Designing a Nanobody Against a Bacterial Nucleotidyltransferase

The target is a bacterial nucleotidyltransferase, or possibly one domain of it. The binding site is mostly helical, with one stretch running from the sixth residue to the twentieth and another near the C-terminus, plus a few loop residues. The binder is a 121-residue nanobody, numbered sequentially along its chain rather than by an antibody convention. Every structure described here, and every gain, loss or tie, is a computational estimate and not a measurement.

Target sequence: MTARREAFAAAIARLSEVLKAPESDVSRDAAIQRFEFCFELAWKSIQERARDEGLDCQSPKACLRIAFKTSWIENEQGWLAMLEDRNRTSHTYDEDLAKAVFRRLPNYLPLLEALLNKLTP

Starting nanobody: QVQLVESGGGLVQAGGSLRLSCAASGFTLSDYSTWWYRQAPGKEREWVAAINALTGEPWYADSVKGRFTISRDNAKNTVYLQMNSLKPEDTAVYYCNVLRVSPTLPARSYWGQGTQVTVSA

Co-folded model of the target and the binder:
Amino acid sequence: MTARREAFAAAIARLSEVLKAPESDVSRDAAIQRFEFCFELAWKSIQERARDEGLDCQSPKACLRIAFKTSWIENEQGWLAMLEDRNRTSHTYDEDLAKAVFRRLPNYLPLLEALLNKLTP
Amino acid sequence: QVQLVESGGGLVQAGGSLRLSCAASGFTLSDYSTWWYRQAPGKEREWVAAINALTGEPWYADSVKGRFTISRDNAKNTVYLQMNSLKPEDTAVYYCNVLRVSPTLPARSYWGQGTQVTVSA
């Protein structure tokens, strides 16, 4: 059991917890930060597994490509939307963007949990 | 002894319905996200429906939305998958899986043995 997989599981749980709360400025900001952390751990976990299987990826997009090709993830459209939202929140932040991203987060949870499941022996 | 047992599979004509059950013993099912995966001959295993332990939210793959309904009965420690409007493309072995996603406990995954669903034209 790798430390990154356990951090990923914990991050997903914390994102799920904040999404149960009523939407507010505070819970929305927390959810977006937790989502960004989940996404970072997701692609780093893919990178780690790829390395273990003799493959290499050095960016989120490259790692997602490997994960698609190896069937570790499905729903390419959903994962690319997730990458786009992570990039947007990391580079430009405003209230309307934050609200839009927040409302998409429940759709991203199953993608993140499915990847964790694939990575859990 | 931890065990997951699927039941309810069988042969059905296109347009028909089946209800799959996943009964857990040796642990409390409500503490885990429960996933239904399927695997058709020559294809990779794919998820079709899940119910999140922390939020209780159901999730569906696009291919089954509107036709399949997942539900959980905590008193019976059982999760169900109601499959309506079945198509030949739904033919597969259906697997019940549980995944613990916790901020404090290690990720843990258990799989059932699977139940065959065959949808004839």

In the starting model, the nanobody's Ser33 and Asn52 hydrogen-bond to the target's Glu113, while its Tyr37, Asn97 and Ser109 hydrogen-bond to the target's Asn117. Nanobody residues Trp35 and Trp59 lie against the target surface around Pro110, and Leu54, Val101 and Pro103 gather around the target's Ala13. All mutations are in the nanobody, and each trial is compared with the baseline, the best design up to that point.

Trial 1 introduces Asn52Pro in CDR2, which is predicted to strengthen binding. Asn52 donates a hydrogen bond to the target's Glu113, whereas proline only grazes that residue, and the nanobody's Val101 also loses contact with the target's Ala9. These contacts do not explain the gain, though proline's ring may hold the loop in a useful shape. The Pro52 design becomes the baseline.

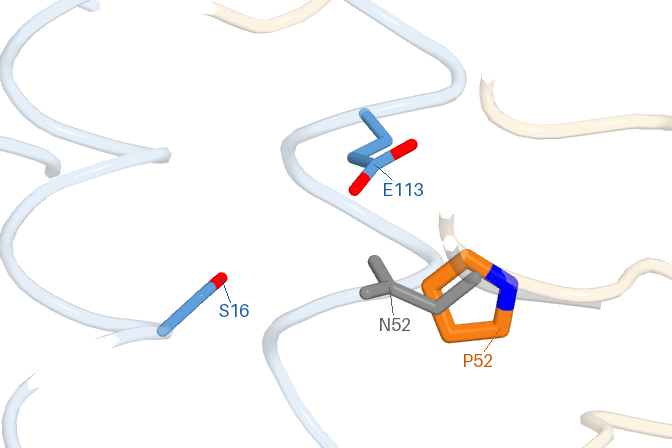
Asn52Pro near the target's Ser16 and Glu113, with the old side chain in gray, the new one in orange and target residues in blue. Only one of the repeated predictions is pictured each time, with dashes for its possible hydrogen bonds; a bond that most other predictions lack is treated as absent in the text.

Trial 2 tests Trp59Ser, also in CDR2. Predicted affinity is far lower. Tryptophan spreads its broad ring over the target's Leu109, Pro110 and Glu113, and with serine there is no reliable model of the complex. A small polar side chain probably leaves this largely nonpolar patch uncovered, so Trp59 stays.

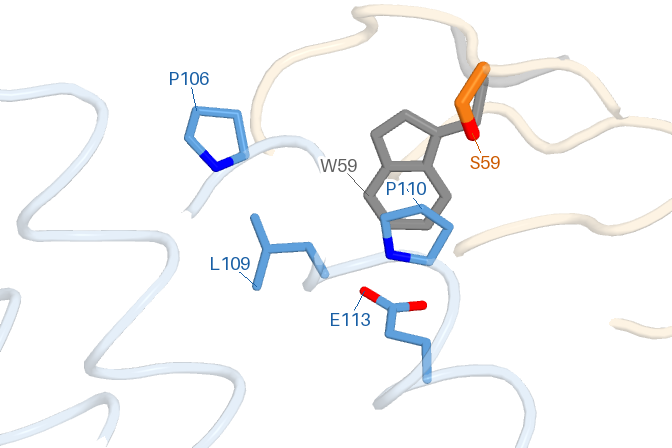
Trp59Ser, with the variant laid onto the earlier pose, beside the target's Leu109, Pro110 and Glu113.

Trial 3 combines Leu54Val and Thr55His, and the pair scores below the baseline. Leu54 rests on the target's Ala13 and Ser16 and makes a backbone hydrogen bond to Lys20; valine instead meets Leu19, Lys20 and Pro106. His55 gives up threonine's contact with Lys20 and only brushes Pro106. Farther away, the backbone of the nanobody's Ala107 loses its hydrogen bond to the target's Glu6. The binder appears to shift, but neither mutation can be blamed individually, and neither is kept.

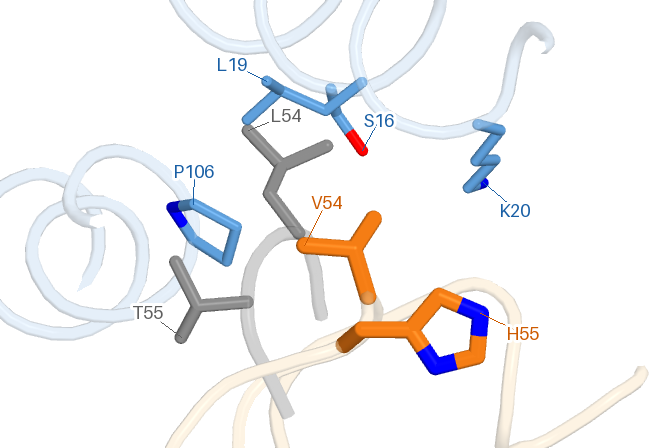
Leu54Val and Thr55His, with the old binder laid onto the new pose, near the target's Ser16, Leu19, Lys20 and Pro106.

In trial 4, Leu54Trp is paired with Ala107Gln in CDR3. Together they are predicted to destabilize the complex severely. Both introduce larger side chains, one beside the target's Ala13 and Ser16 and the other where the backbone bonds to Glu6. No dependable pose emerges, and this trial alone cannot say which mutation is responsible. Both are dropped.

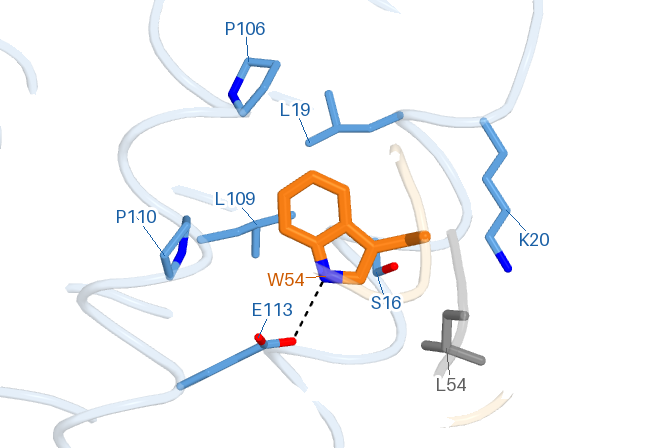
Leu54Trp in trial 4, with target residues including Ser16, Leu19 and Lys20.

Trial 5 makes Ser33Lys in CDR1 along with Pro52His, and the variant scores far below the baseline. Ser33 hydrogen-bonds to the target's Glu113, with Pro52 close by. Lysine might seem a natural partner for glutamate, yet the variant cannot be placed with confidence. Bulkier residues may simply crowd this spot, although their separate effects are unknown. The baseline is unchanged.

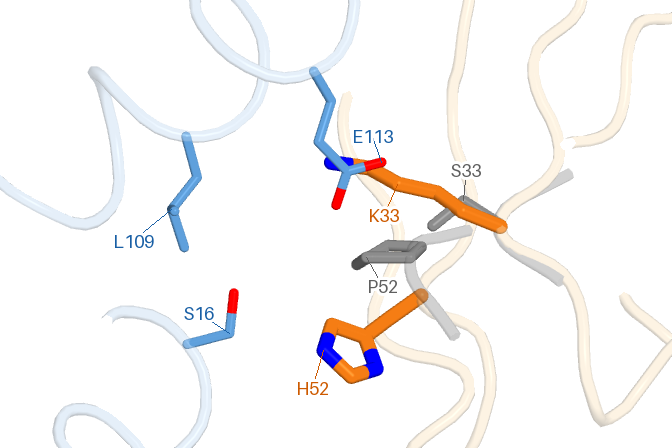
Ser33Lys and Pro52His, with the variant laid onto the earlier pose, near the target's Ser16, Leu109 and Glu113.

Trial 6 takes Leu54Trp by itself, and predicted binding is essentially unchanged. Tryptophan preserves leucine's contacts with the target's Ala13, Ser16 and Lys20 and also reaches Glu17. The position evidently has room for a large ring but gains nothing from it, so Leu54 is retained. This also suggests that the loss in trial 4 comes from Ala107Gln, alone or in combination with the tryptophan.

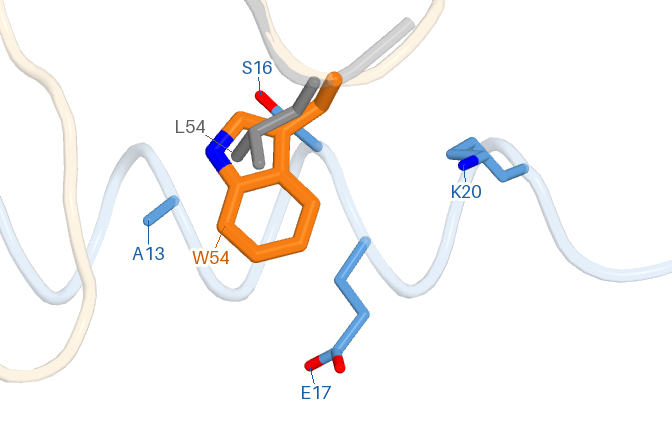
Leu54Trp in trial 6, beside the target's Ala13, Ser16, Glu17 and Lys20.

Trial 7 brings Asn97Gln and Arg108Thr into CDR3, which is predicted to diminish binding sharply. In the baseline, Asn97 hydrogen-bonds to the target's Asn117, and Arg108 lies at the edge of Thr120. The variant has no trustworthy pose. Glutamine keeps the amide but adds a carbon, which could spoil the hydrogen-bond geometry; removing the arginine may matter as well. Neither mutation is carried forward.

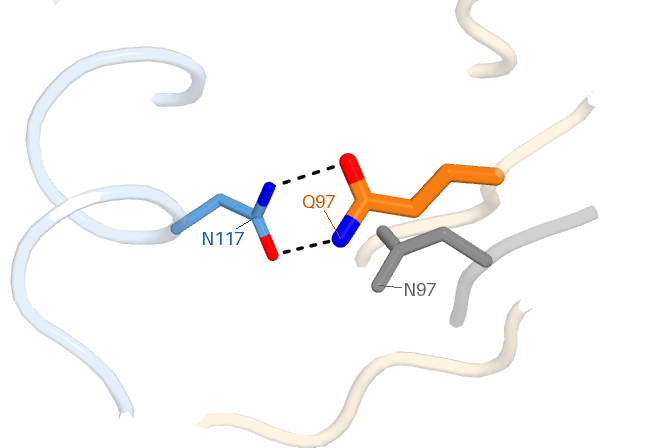
Asn97Gln beside the target's Asn117.

Trial 8 pairs the reversion Pro52Asn with Pro103His in CDR3. Predicted affinity is lower. Asn52 recovers its hydrogen bond to the target's Glu113. Where Pro103 touches only Ala13, histidine also meets Ala10 and Arg14 and hydrogen-bonds to Glu17. A richer set of contacts thus accompanies a poorer result. Giving up Pro52 is a plausible cause in light of trial 1, but the histidine's own effect is not isolated. The baseline stands.

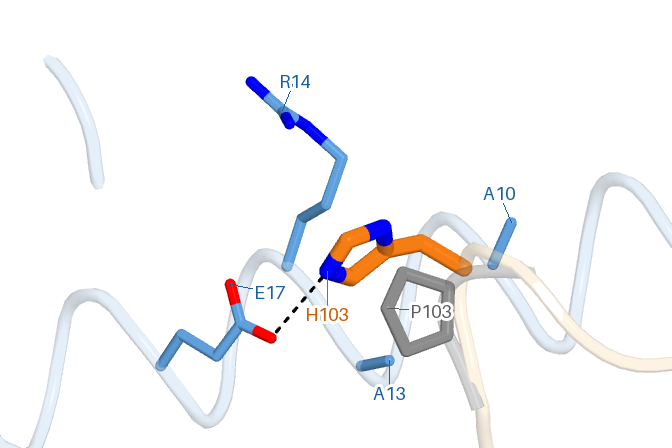
Pro103His with the target's Ala10, Ala13, Arg14 and Glu17.

In trial 9, the single CDR3 mutation Ser109Met is predicted to weaken binding greatly. Serine both touches the target's Thr120 and hydrogen-bonds to Asn117. Methionine keeps the Thr120 contact but has no hydroxyl, and the hydrogen bond disappears. The position seems to need a small polar group more than added hydrophobic surface, and Ser109 remains.

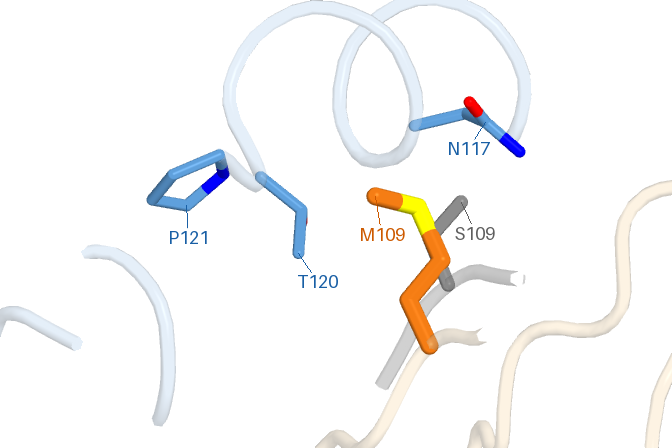
Ser109Met near the target's Asn117, Thr120 and Pro121.

Trial 10 tests Leu99His with Ala107Gly, both in CDR3, and the result scores well below the baseline. Leu99 sits against the target's Glu113, Leu116 and Asn117, while Ala107 supplies the backbone bond to Glu6. No credible pose is found for the variant. Histidine may be too polar to lie against Leu116, and glycine may loosen the loop. Both are discarded.

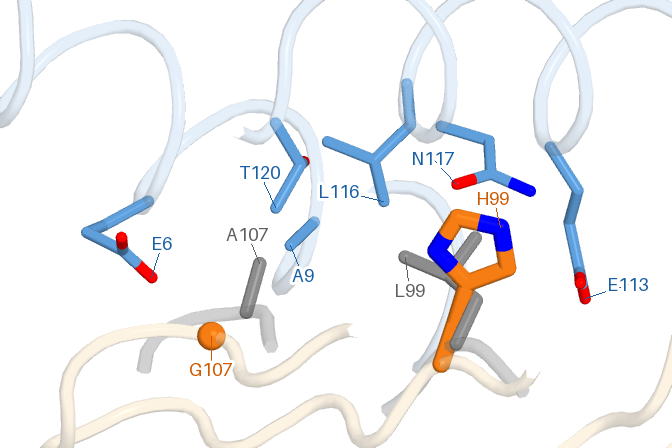
Leu99His and Ala107Gly, with the variant laid onto the earlier pose, near target residues including Glu6, Glu113, Leu116 and Asn117.

Trial 11 combines Leu99His with Val101Asn and is predicted to destabilize the complex markedly. Val101 ordinarily bridges the two helical stretches, touching the target's Ile12, Ala13, Glu113 and Leu116. With polar residues at both 99 and 101, the binder's placement is uncertain, probably because they suit this hydrophobic patch poorly. Leu99His is common to this loss and the previous one, which makes it a suspect, but it is never tested alone. The baseline holds.

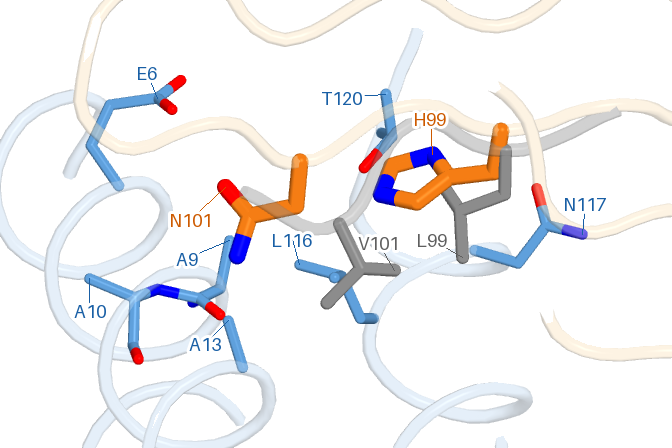
Val101Asn and Leu99His, with the variant laid onto the earlier pose, near target residues including Ala13, Leu116 and Asn117.

Trial 12 introduces Thr55Ile and Trp59Tyr in CDR2. Predicted affinity is much lower. Ile55 makes only glancing contact with the target's Lys20, and tyrosine retains Pro110 while losing Leu109 and Glu113. In the nanobody framework, Trp47 also loses its contact with Pro110. Read alongside trial 2, this suggests that even a smaller aromatic ring covers too little at position 59, though Ile55 may share the blame. Neither is adopted.

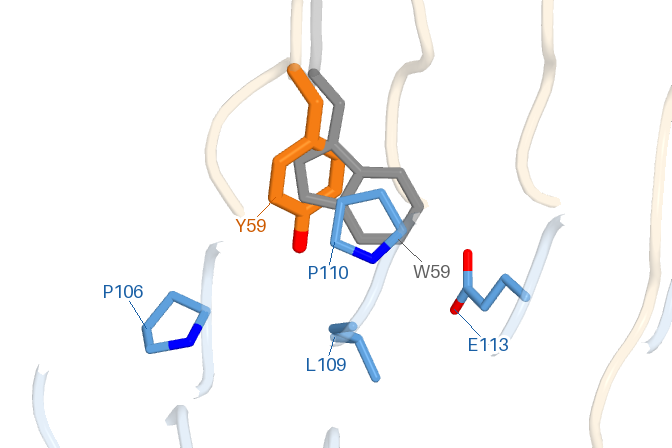
Trp59Tyr beside the target's Pro106, Leu109, Pro110 and Glu113.

Trial 13 makes Leu54Ile and Pro103Tyr, which together are predicted to boost binding. Isoleucine keeps the contacts with the target's Ala13 and Ser16, adds Glu17 and loses the backbone bond to Lys20. Its neighbor Thr55 moves from Lys20 to Ser16. Tyrosine extends the reach of position 103 from Ala13 to Ala10 and Arg14. Either mutation could improve the fit along this helix, and both enter the new baseline.

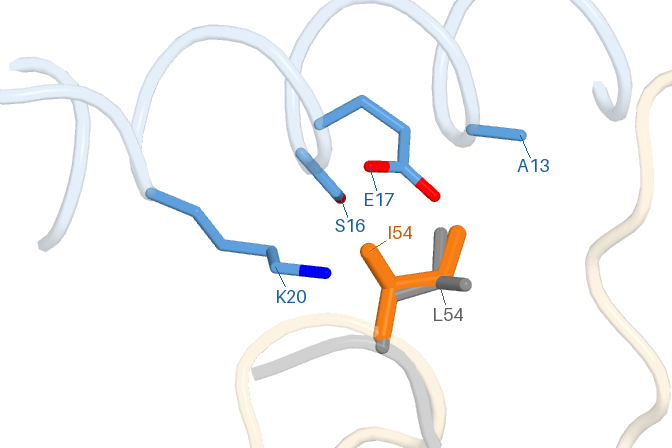
Leu54Ile with the target's Ala13, Ser16, Glu17 and Lys20.

Trial 14 applies the reversion Tyr103Pro, and the variant scores about level with the baseline. Proline gives up the target's Ala10 and Arg14 and touches only Ala13, so tyrosine's extra contacts seem to be worth little. The preceding gain therefore probably belongs mainly to Ile54. Since tryptophan there also reaches Glu17 without benefit, isoleucine's compact, branched shape may matter more than that contact. With no improvement from the reversion, Tyr103 stays.

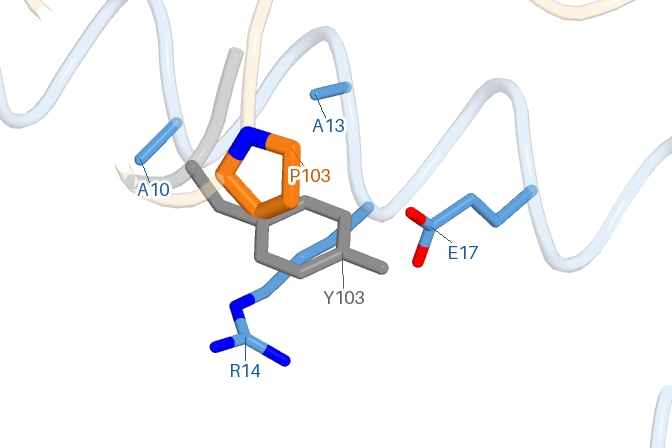
Tyr103Pro near the target's Ala10, Ala13, Arg14 and Glu17.

Trial 15 tests Ser102Phe in CDR3, which is predicted to weaken binding drastically. Serine only skims the target's Ala9, Ala10 and Ala13, and the phenylalanine variant yields no convincing pose. Light contact need not mean free space: the ring may collide with the helix or distort the loop. Ser102 is kept.

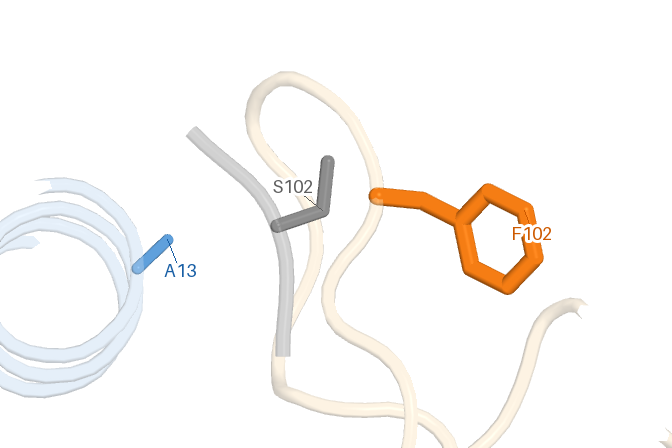
Ser102Phe, with the variant laid onto the earlier pose, beside the target's Ala13.

The best design overall is the one from trial 13, carrying Asn52Pro, Leu54Ile and Pro103Tyr. It scores far above the starting nanobody, and its interface is modelled with confidence.

Final nanobody: QVQLVESGGGLVQAGGSLRLSCAASGFTLSDYSTWWYRQAPGKEREWVAAIPAITGEPWYADSVKGRFTISRDNAKNTVYLQMNSLKPEDTAVYYCNVLRVSYTLPARSYWGQGTQVTVSA

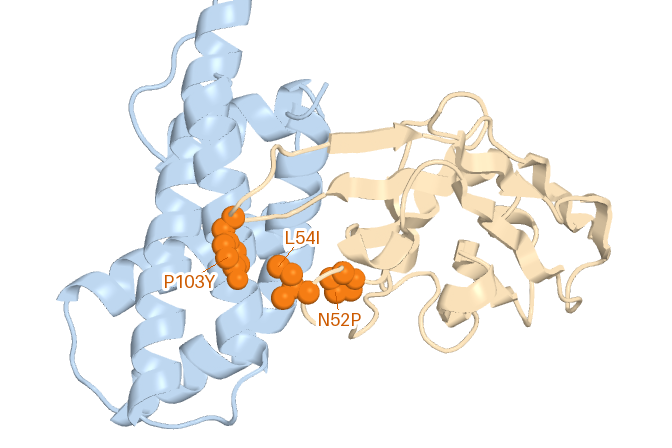
The final complex, with the target in pale blue, the binder in pale orange and the side chains that differ from the start as orange spheres.

For this target, the predictions favor nonpolar packing on the helices combined with short polar side chains at Glu113 and Asn117. The clearest requirements in the binder are a broad tryptophan at 59, covering the target's Leu109 and Pro110 alongside the binder's Trp35, and a small hydrogen-bonding serine at 109, facing Asn117 with the binder's Tyr37 and Asn97. Proline is preferred at 52 and isoleucine at 54, while 103 accepts proline or tyrosine. Paired mutations give less direct support for keeping Ser33, Asn97 and Ala107 compact and Leu99 and Val101 hydrophobic. The predictions argue against shrinking residue 59, replacing the hydroxyl at 109 with a long nonpolar chain, placing a bulky ring at 102, or assuming that more contacts make a better design.